The target is an N-acetyltransferase from Parvularcula.

Target sequence: MSEIDWELRPYEASDEAAVDALLRASFDSPAEAELVVQLRKDSDAEIELVADSEGEILGYVILSRMIAPERALGLGPVATTEPHRGTGIASTLIESGLALATANDWLSVFLLGDPAFYERFGFSVDDADAFQGAFAGPYLQVAFLDEEEGPRKGEVTYAKAFARFESAD

Starting binder: MNFFKFFFKLALKAPNEEQARKLLKFFIKFLKKYVKENGLSKDDLEEMVFYALSILKEVRKKKQ

Predicted starting complex, target first:
Amino acid sequence: MSEIDWELRPYEASDEAAVDALLRASFDSPAEAELVVQLRKDSDAEIELVADSEGEILGYVILSRMIAPERALGLGPVATTEPHRGTGIASTLIESGLALATANDWLSVFLLGDPAFYERFGFSVDDADAFQGAFAGPYLQVAFLDEEEGPRKGEVTYAKAFARFESAD
Amino acid sequence: MNFFKFFFKLALKAPNEEQARKLLKFFIKFLKKYVKENGLSKDDLEEMVFYALSILKEVRKKKQ
């Protein structure tokens, strides 16, 4: 059962209920599911991919438009159903999102996550240290999709919907 | 279409995931150039990228 067949494909509107349920089951709060809904409403959901096994959604990833730096996407949330975690679904979804971002001339992708997991995809905490913003810190990482083009320092600002995760003072 | 068969053969020979990801990156750049030079659409490019991704997924299954 650990080697189930599944198809990588774009998210479709008919997936909304299943993706919402997956996100709510995968995280400690509804915030991640609510984030994704708001990103779609704001037209900031640039790339959305699912892992589909005969109509069952096994995994999901979103890459959303960042306000800064230019032509940057934020990766996350990423979720896989519990029975299929550790089988490479999340890795395939992440890799595929980066490939599509590269194909569509995006310059960089940022994320907030465990450096030990994401480093294999080209994400770097050290590279992200040159950027400033509300989420700057030890979990902010960047992967540059072009070897030469694009900002390597400056402001990092997520889409408006991410304000829900900022510290209120 | 012969370049997808070539990609498949190279992916089979990749010794690890790091090299497979580098190969994919180079192939995406090739597809971008091919689409531009042949006047193909953005939708055509995305379709080709999904096909390349499906090839890589198939290769990984074979290597397990």
């Amino acid at each position: 059962m650990s080697e189930i067949d599944w198809e990588l494909r774009p998210y479709e509107a008919s997936d909304e209920a299943a993706v919402d349920a997956l996100l709510r089951a995968s995280f400690d709060s509804p915030a991640e599911a609510e984030l994704v809904v708001q990103l779609r409403k704001d037209s900031d959901a640039e790339i959305e991919l699912v892992a589909d096994s005969e109509g069952e959604i096994l995994g999901y990833v979103i890459l959303s438009r960042m306000i800064a730096p230019e032509r940057a996407l934020g990766l996350g949330p990423v979720a896989t159903t519990e029975p299929h975690r550790g089988t490479g679904i999340a890795s395939t979804l992440i890799e595929s999102g980066l490939a599509l971002a590269t194909a569509n001339d995006w310059l960089s992708v940022f994320l907030l996550g465990d450096p030990a997991f994401y480093e294999r995809f080209g994400f770097s905490v050290d590279d992200a240290d040159a950027f400033q913003g509300a989420f700057a810190g030890p979990y902010l990482q960047v992967a540059f999709l072009d070897e030469e083009e694009g900002p390597r320092k400056g402001e990092v600002t997520y889409a408006k919907a991410f304000a829900r995760f900022e510290s209120a003072d | 279409m012969n370049f997808f068969k070539f990609f498949f053969k190279l992916a089979l020979k990749a010794p690890n995931e790091e090299q497979a990801r580098k190969l994919l990156k180079f192939f995406i750049k090739f597809l971008k150039k091919y689409v531009k030079e042949n006047g193909l659409s953005k939708d055509d490019l995305e379709e080709m990228v999904f096909y390349a991704l499906s090839i890589l997924k198939e290769v990984r299954k074979k290597k397990q």

All structures and binding outcomes here come from computed predictions of the interface, not from measurements.

## Mutant 1

With Glu18Lys + Lys29Phe adopted, the binder is predicted to hold the target far more loosely than the starting design, our initial reference. The model cannot place the mutant reliably. Binder Glu18 has no stable contact to lose, while Phe29 cannot keep the salt bridge from Lys29 to target Glu147. Either replacement could be responsible.

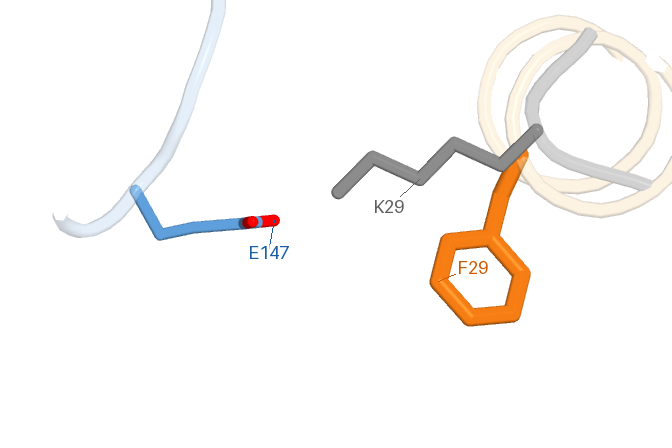
Lys29Phe overlaid on the earlier design's pose near Glu147, with the old side chain gray, the new one orange and the target blue. Only one of the repeated predictions is pictured each time, with dashes for its possible hydrogen bonds; some don't hold up in repeat predictions, and the text doesn't count them.

## Mutant 2

What Leu45Met + Glu46His + Lys61Arg does to predicted binding is weaken it. On binder helix 3, Met45 still rests on target Ala103, and His46 keeps the hydrogen bond to target Asn104 while adding contact with Leu100. Arg61, though still positive, loses the salt bridge to target Asp5. Binder Arg21 also loses its bridge to target Glu95, and new backbone hydrogen bonds elsewhere apparently do not compensate.

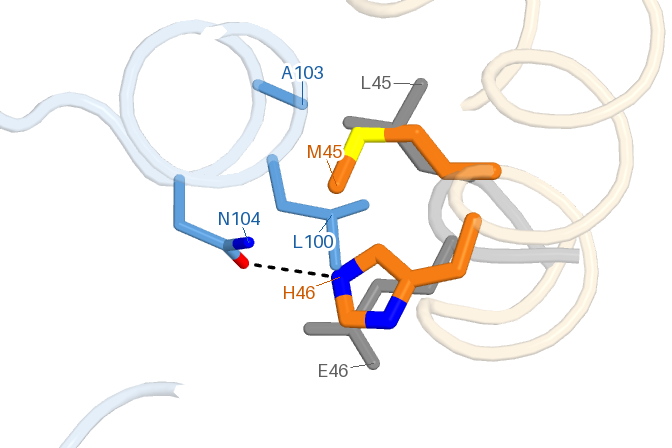
Glu46His and Leu45Met with target Leu100, Ala103 and Asn104.

## Mutant 3

As for Lys42Glu + Leu56Phe, the binder ends up binding much worse in the model, with no dependable docking position. In the reference, binder Lys42 lies against target Asn104 and Leu56 grazes target Glu95. Reversing a charge beside an acidic target loop may be costly, as may the bulkier ring.

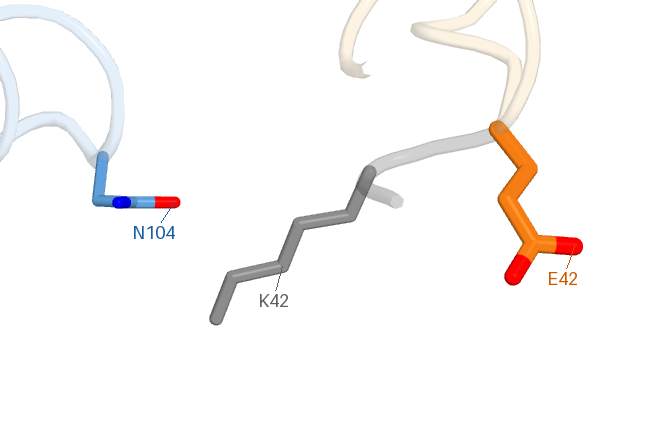
Lys42Glu overlaid on the earlier design's pose beside target Asn104.

## Mutant 4

Phe50Tyr + Arg60Tyr is predicted to be strongly unfavorable. Binder Phe50 sits in a largely hydrophobic patch formed by target Leu8, Arg9, Pro10, Leu49 and Leu100. Tyr50 loses Leu8 and Arg9, suggesting that its hydroxyl fits poorly. Meanwhile, neutral Tyr60 only brushes target Glu95, where arginine forms a salt bridge.

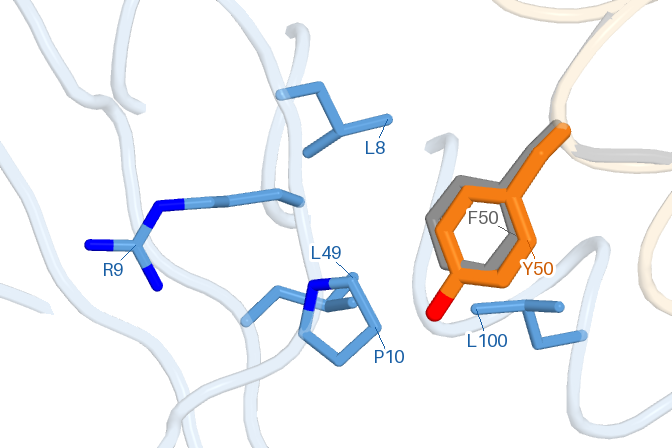
Phe50Tyr with target Leu8, Arg9, Pro10, Leu49 and Leu100.

## Mutant 5

For the binder carrying Gln19Glu + Lys57Arg, predicted association is favored over the reference. Binder Arg57 retains lysine's contact with target Trp6 and the hydrogen bond to its backbone, and also reaches Thr92. The longer, flatter side chain may cover this surface better, though Glu19, which stays off the interface, could contribute. This mutant becomes the reference.

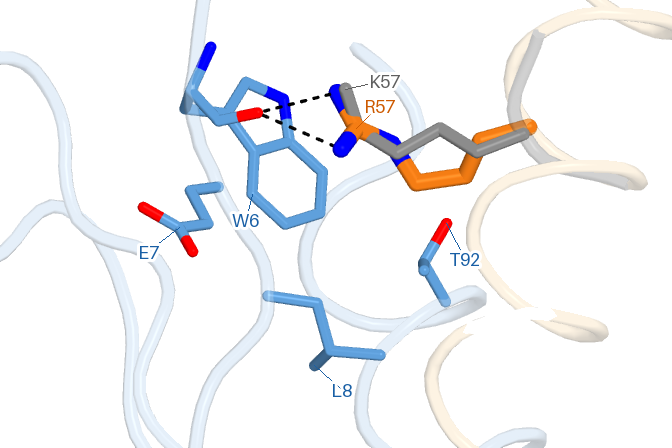
Lys57Arg with target Trp6, Glu7, Leu8 and Thr92.

## Mutant 6

With Met1Ser + Lys42Gln, the binder is expected to bind about as before. Binder position 1 stays clear of the target. Lys42 only skims target Asn104 in the current reference, whereas Gln42 hydrogen-bonds to it and to the Ala103 backbone. These bonds may merely replace bonds to water. Neither replacement is kept.

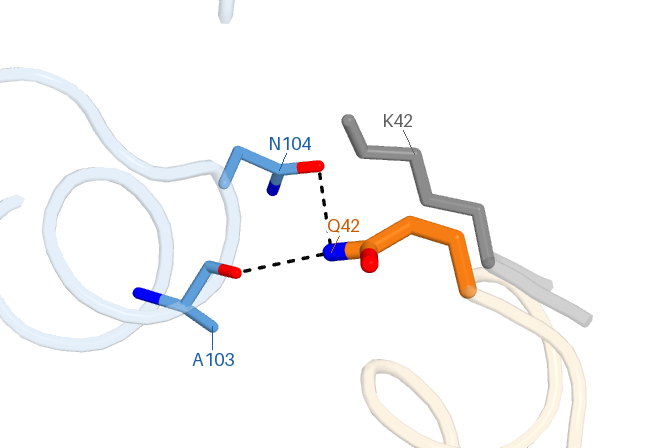
Lys42Gln with target Ala103 and Asn104.

## Mutant 7

Lys9Glu + Ile28Val + Lys29Phe strengthens predicted binding. On binder helix 2, the smaller Val28 gives up target Ala99 but keeps Thr102 and Ala103. Lys29 has no lasting contact in this reference, so Phe29 gains a hold on Thr102 without sacrificing a salt bridge. Glu9, on helix 1, does not engage the target.

The credit cannot be divided, but Phe29 is evidently tolerated here. The loss in mutant 1 may therefore reflect Lys18 or the different background. All three replacements enter the reference.

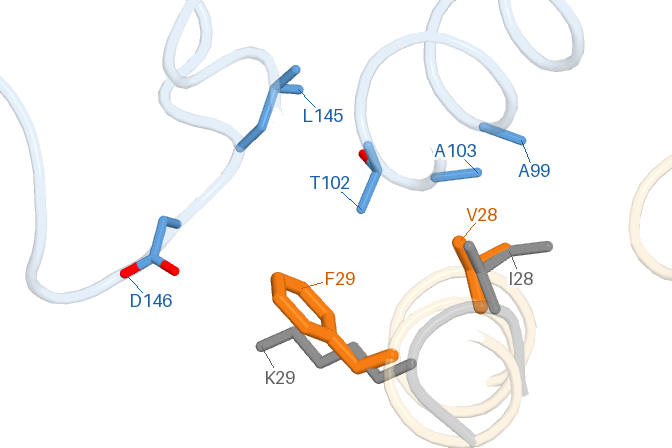
Ile28Val and Lys29Phe with target Ala99, Thr102, Ala103, Leu145 and Asp146.

## Mutant 8

As for Leu24Phe + Lys32Asp, modelled binding ends up far worse, and the complex is uncertain. In the reference, binder Lys32 lies across target Thr102 and Ala103, hydrogen-bonds to the Thr102 backbone and pairs with Asp105. A short, negative aspartate would probably forfeit these interactions and repel Asp105. Binder Phe24 may also crowd target Glu95, which Leu24 touches.

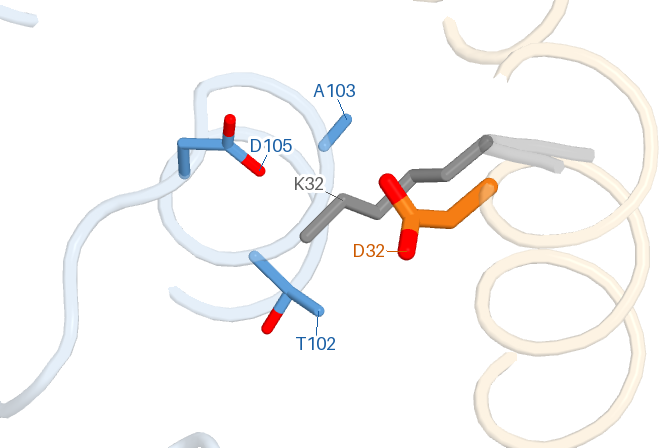
Lys32Asp with target Thr102, Ala103 and Asp105.

## Mutant 9

Lys42Arg + Leu45Ala + Arg60Glu is strongly unfavorable in the prediction, which yields no trustworthy arrangement. Binder Glu60 would put a negative charge where arginine pairs with target Glu95, and Ala45 removes most of the side chain covering target Ala103. Both seem likelier causes than the conservative replacement at binder position 42, which has only slight contact with target Asn104.

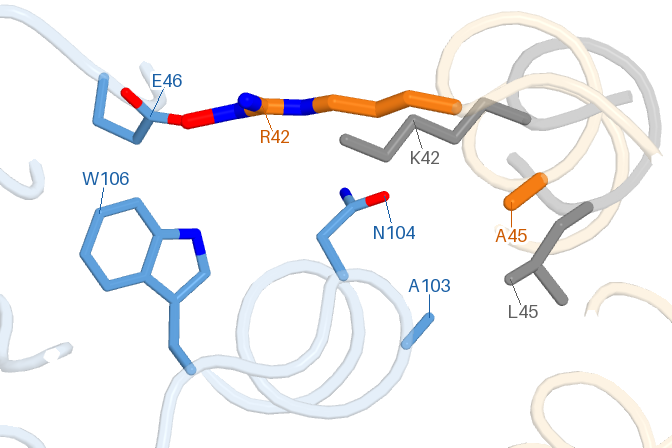
Lys42Arg and Leu45Ala with the target's Glu46, Ala103, Asn104 and Trp106.

## Mutant 10

For the binder carrying Lys25Gln + Glu46Pro, computed association is heavily disfavored relative to the reference. Binder Pro46 loses the hydrogen bond to target Asn104, leaving faint contact with it and Leu100. Proline also lacks a backbone NH and may distort helix 3. Binder position 25 trades light contact with target Phe144 and Leu145 for equally light contact with Thr102.

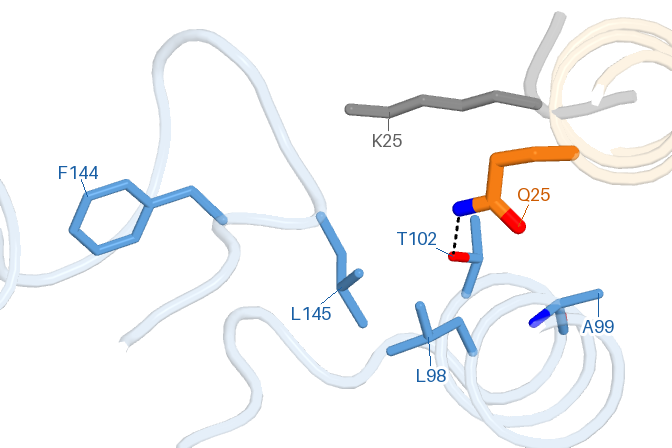
Lys25Gln with target Leu98, Ala99, Thr102, Phe144 and Leu145.

## Mutant 11

Once Arg21His + Val28Tyr is adopted, the binder is predicted to bind far more loosely, and its placement is unreliable. Binder Arg21 rests on target Phe121, which the shorter histidine may not reach. Val28 sits against target Thr102 and Ala103, where isoleucine also fits but a tyrosine ring may be too large.

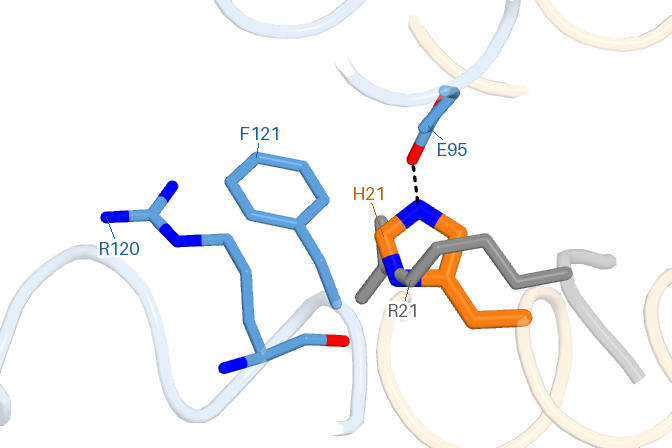
Arg21His with target Glu95, Arg120 and Phe121.

## Mutant 12

What Lys32Val + Gln64Tyr does to computed binding is weaken it sharply. Binder Val32 keeps only target Ala103, losing Thr102, the backbone hydrogen bond and the Asp105 salt bridge. At the binder's C-terminus, Tyr64 loses just a glancing contact with target Glu3. Together with mutant 8, this suggests that position 32 needs length and positive charge.

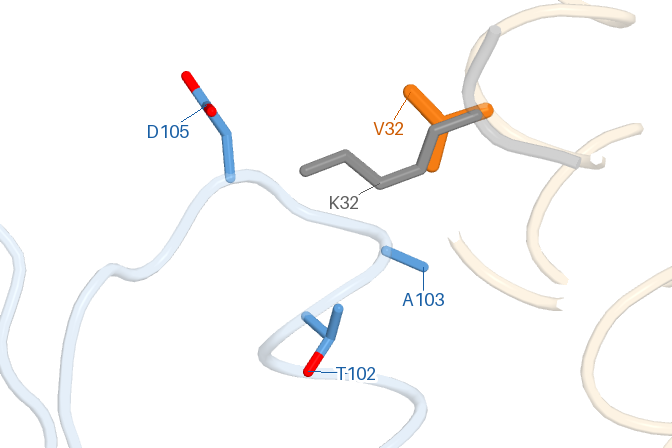
Lys32Val with target Thr102, Ala103 and Asp105.

## Mutant 13

As for Ala20Glu + Phe26Asp, the binder ends up with better predicted binding. Neither helix 2 position contacts the target consistently, before or after. Binder Arg21 gains contact with target Glu95, and binder Glu17 no longer sits close to that like charge. However, the same repulsion disappears in mutants 10 and 12, so the contacts do not clearly explain the gain. This mutant becomes the reference.

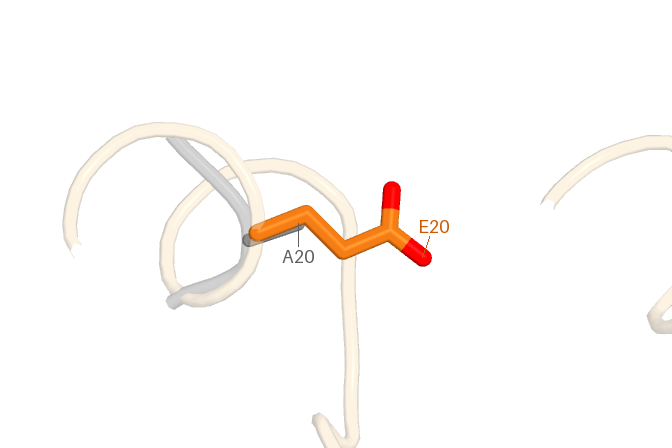
Ala20Glu, with no target residue near enough to draw.

## Mutant 14

Arg21Asp + Gln64Arg is predicted to be highly unfavorable. In this reference, binder Arg21 lies against target Glu95 and Phe121, forms a salt bridge with Glu95 and hydrogen-bonds to the Arg120 backbone. Asp21 pairs with Arg120 instead, but brings its negative charge next to Glu95. Binder Arg64 adds a salt bridge to target Glu3. The new ion pairs apparently cannot replace what Arg21 provides.

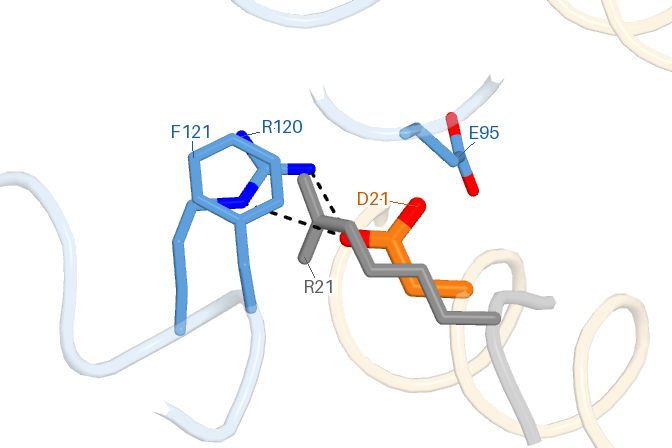
Arg21Asp with target Glu95, Arg120 and Phe121.

## Mutant 15

For the binder carrying Arg21Lys + Leu45Phe + Glu46Leu, predicted association falls far below the reference, with no convincing complex. Binder Lys21 keeps the charge but lacks the guanidinium group that can serve several partners at once. Phe45 adds bulk against target Ala103, and Leu46 cannot make the side-chain hydrogen bond to target Asn104. Any of these could matter.

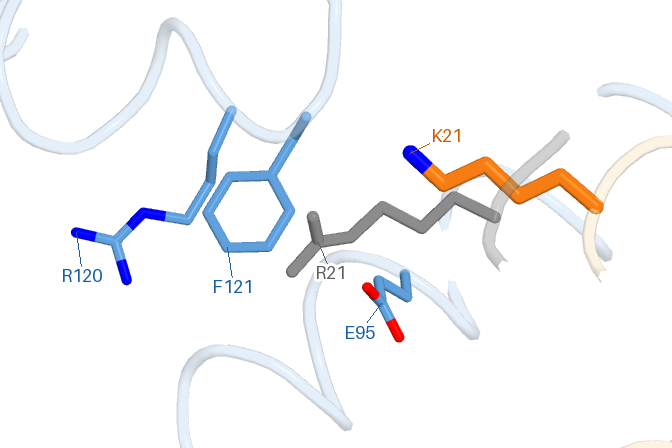
Arg21Lys with target Glu95, Arg120 and Phe121.

## Mutant 16

With Phe50His + Arg57Met adopted, the binder is expected to hold the target more loosely. The smaller, more polar His50 keeps target Pro10 and Leu100 but loses Leu8, Arg9 and Leu49. Binder Met57 still touches target Trp6 and Thr92 but lacks the backbone hydrogen bond. As in mutant 4, a more polar ring covers less of the patch.

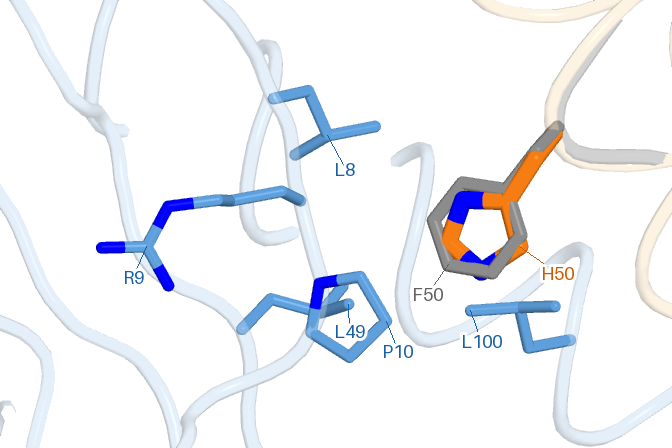
Phe50His with target Leu8, Arg9, Pro10, Leu49 and Leu100.

## Mutant 17

Leu24His + Lys25His weakens predicted binding. Binder His24 loses leucine's slight contact with target Ala99. Lys25, which in this reference forms a salt bridge with target Glu147, gives way to a histidine that hydrogen-bonds to the Leu145 backbone. Binder Arg21 also loses its hold on target Glu95, so two lost salt bridges may account for the decline.

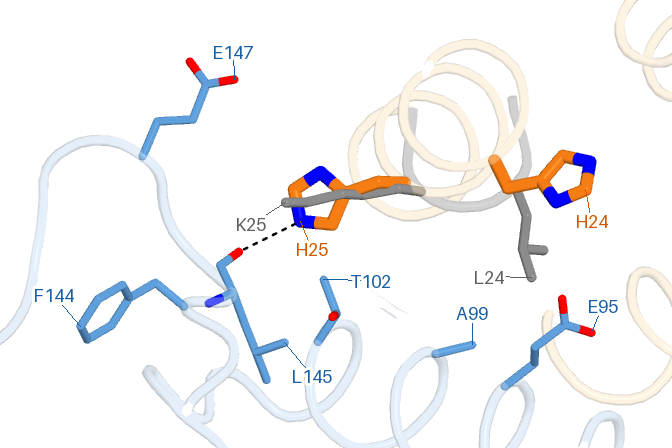
Lys25His and Leu24His with target Glu95, Ala99, Thr102, Phe144, Leu145 and Glu147.

## What the predictions favor

The best design is mutant 13, which carries Lys9Glu + Gln19Glu + Ala20Glu + Phe26Asp + Ile28Val + Lys29Phe + Lys57Arg. Its interface is modelled with confidence, and its predicted binding is far better than that of the starting design.

Final binder: MNFFKFFFELALKAPNEEEERKLLKDFVFFLKKYVKENGLSKDDLEEMVFYALSILREVRKKKQ

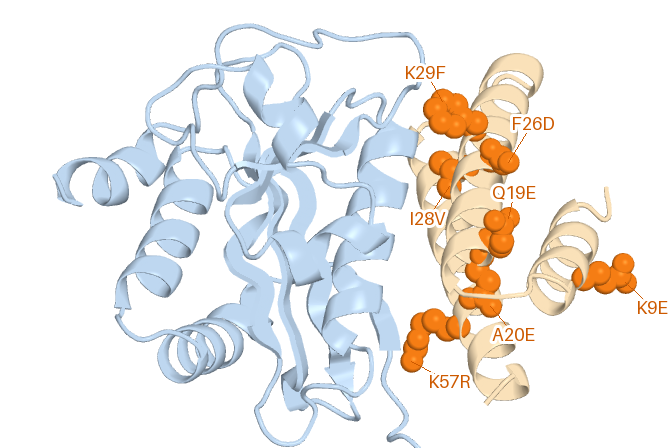
The final complex, with the target pale blue, the binder pale orange and side chains that differ from the start as orange spheres.

No replacement is tested alone, so these preferences are inferences. The predictions favor a hydrophobic center on binder helices 2 and 3. Phe50 fills the target patch around Leu8, Pro10, Leu49 and Leu100, flanked by binder Val49 and Leu53. Moderately sized aliphatic side chains at binder positions 28 and 45 cover target Ala103, and Phe29 rests on target Thr102.

Around this center, the predictions favor long, positive binder side chains facing the target's acids: Arg21 and Arg60 at Glu95, Lys25 at Glu147, Lys32 at Asp105 and Lys61 at Asp5. Binder Arg57 hydrogen-bonds to the target's Trp6 backbone, and binder position 46 appears to need a hydrogen-bonding partner for target Asn104. Added acids are accommodated at binder positions 9, 19, 20 and 26, away from direct contact.

The predictions argue against acidic or short side chains at binder positions 21 and 32, loss of positive charge at 60, polar rings at 50, aromatic bulk at 28 or 45, and proline at 46.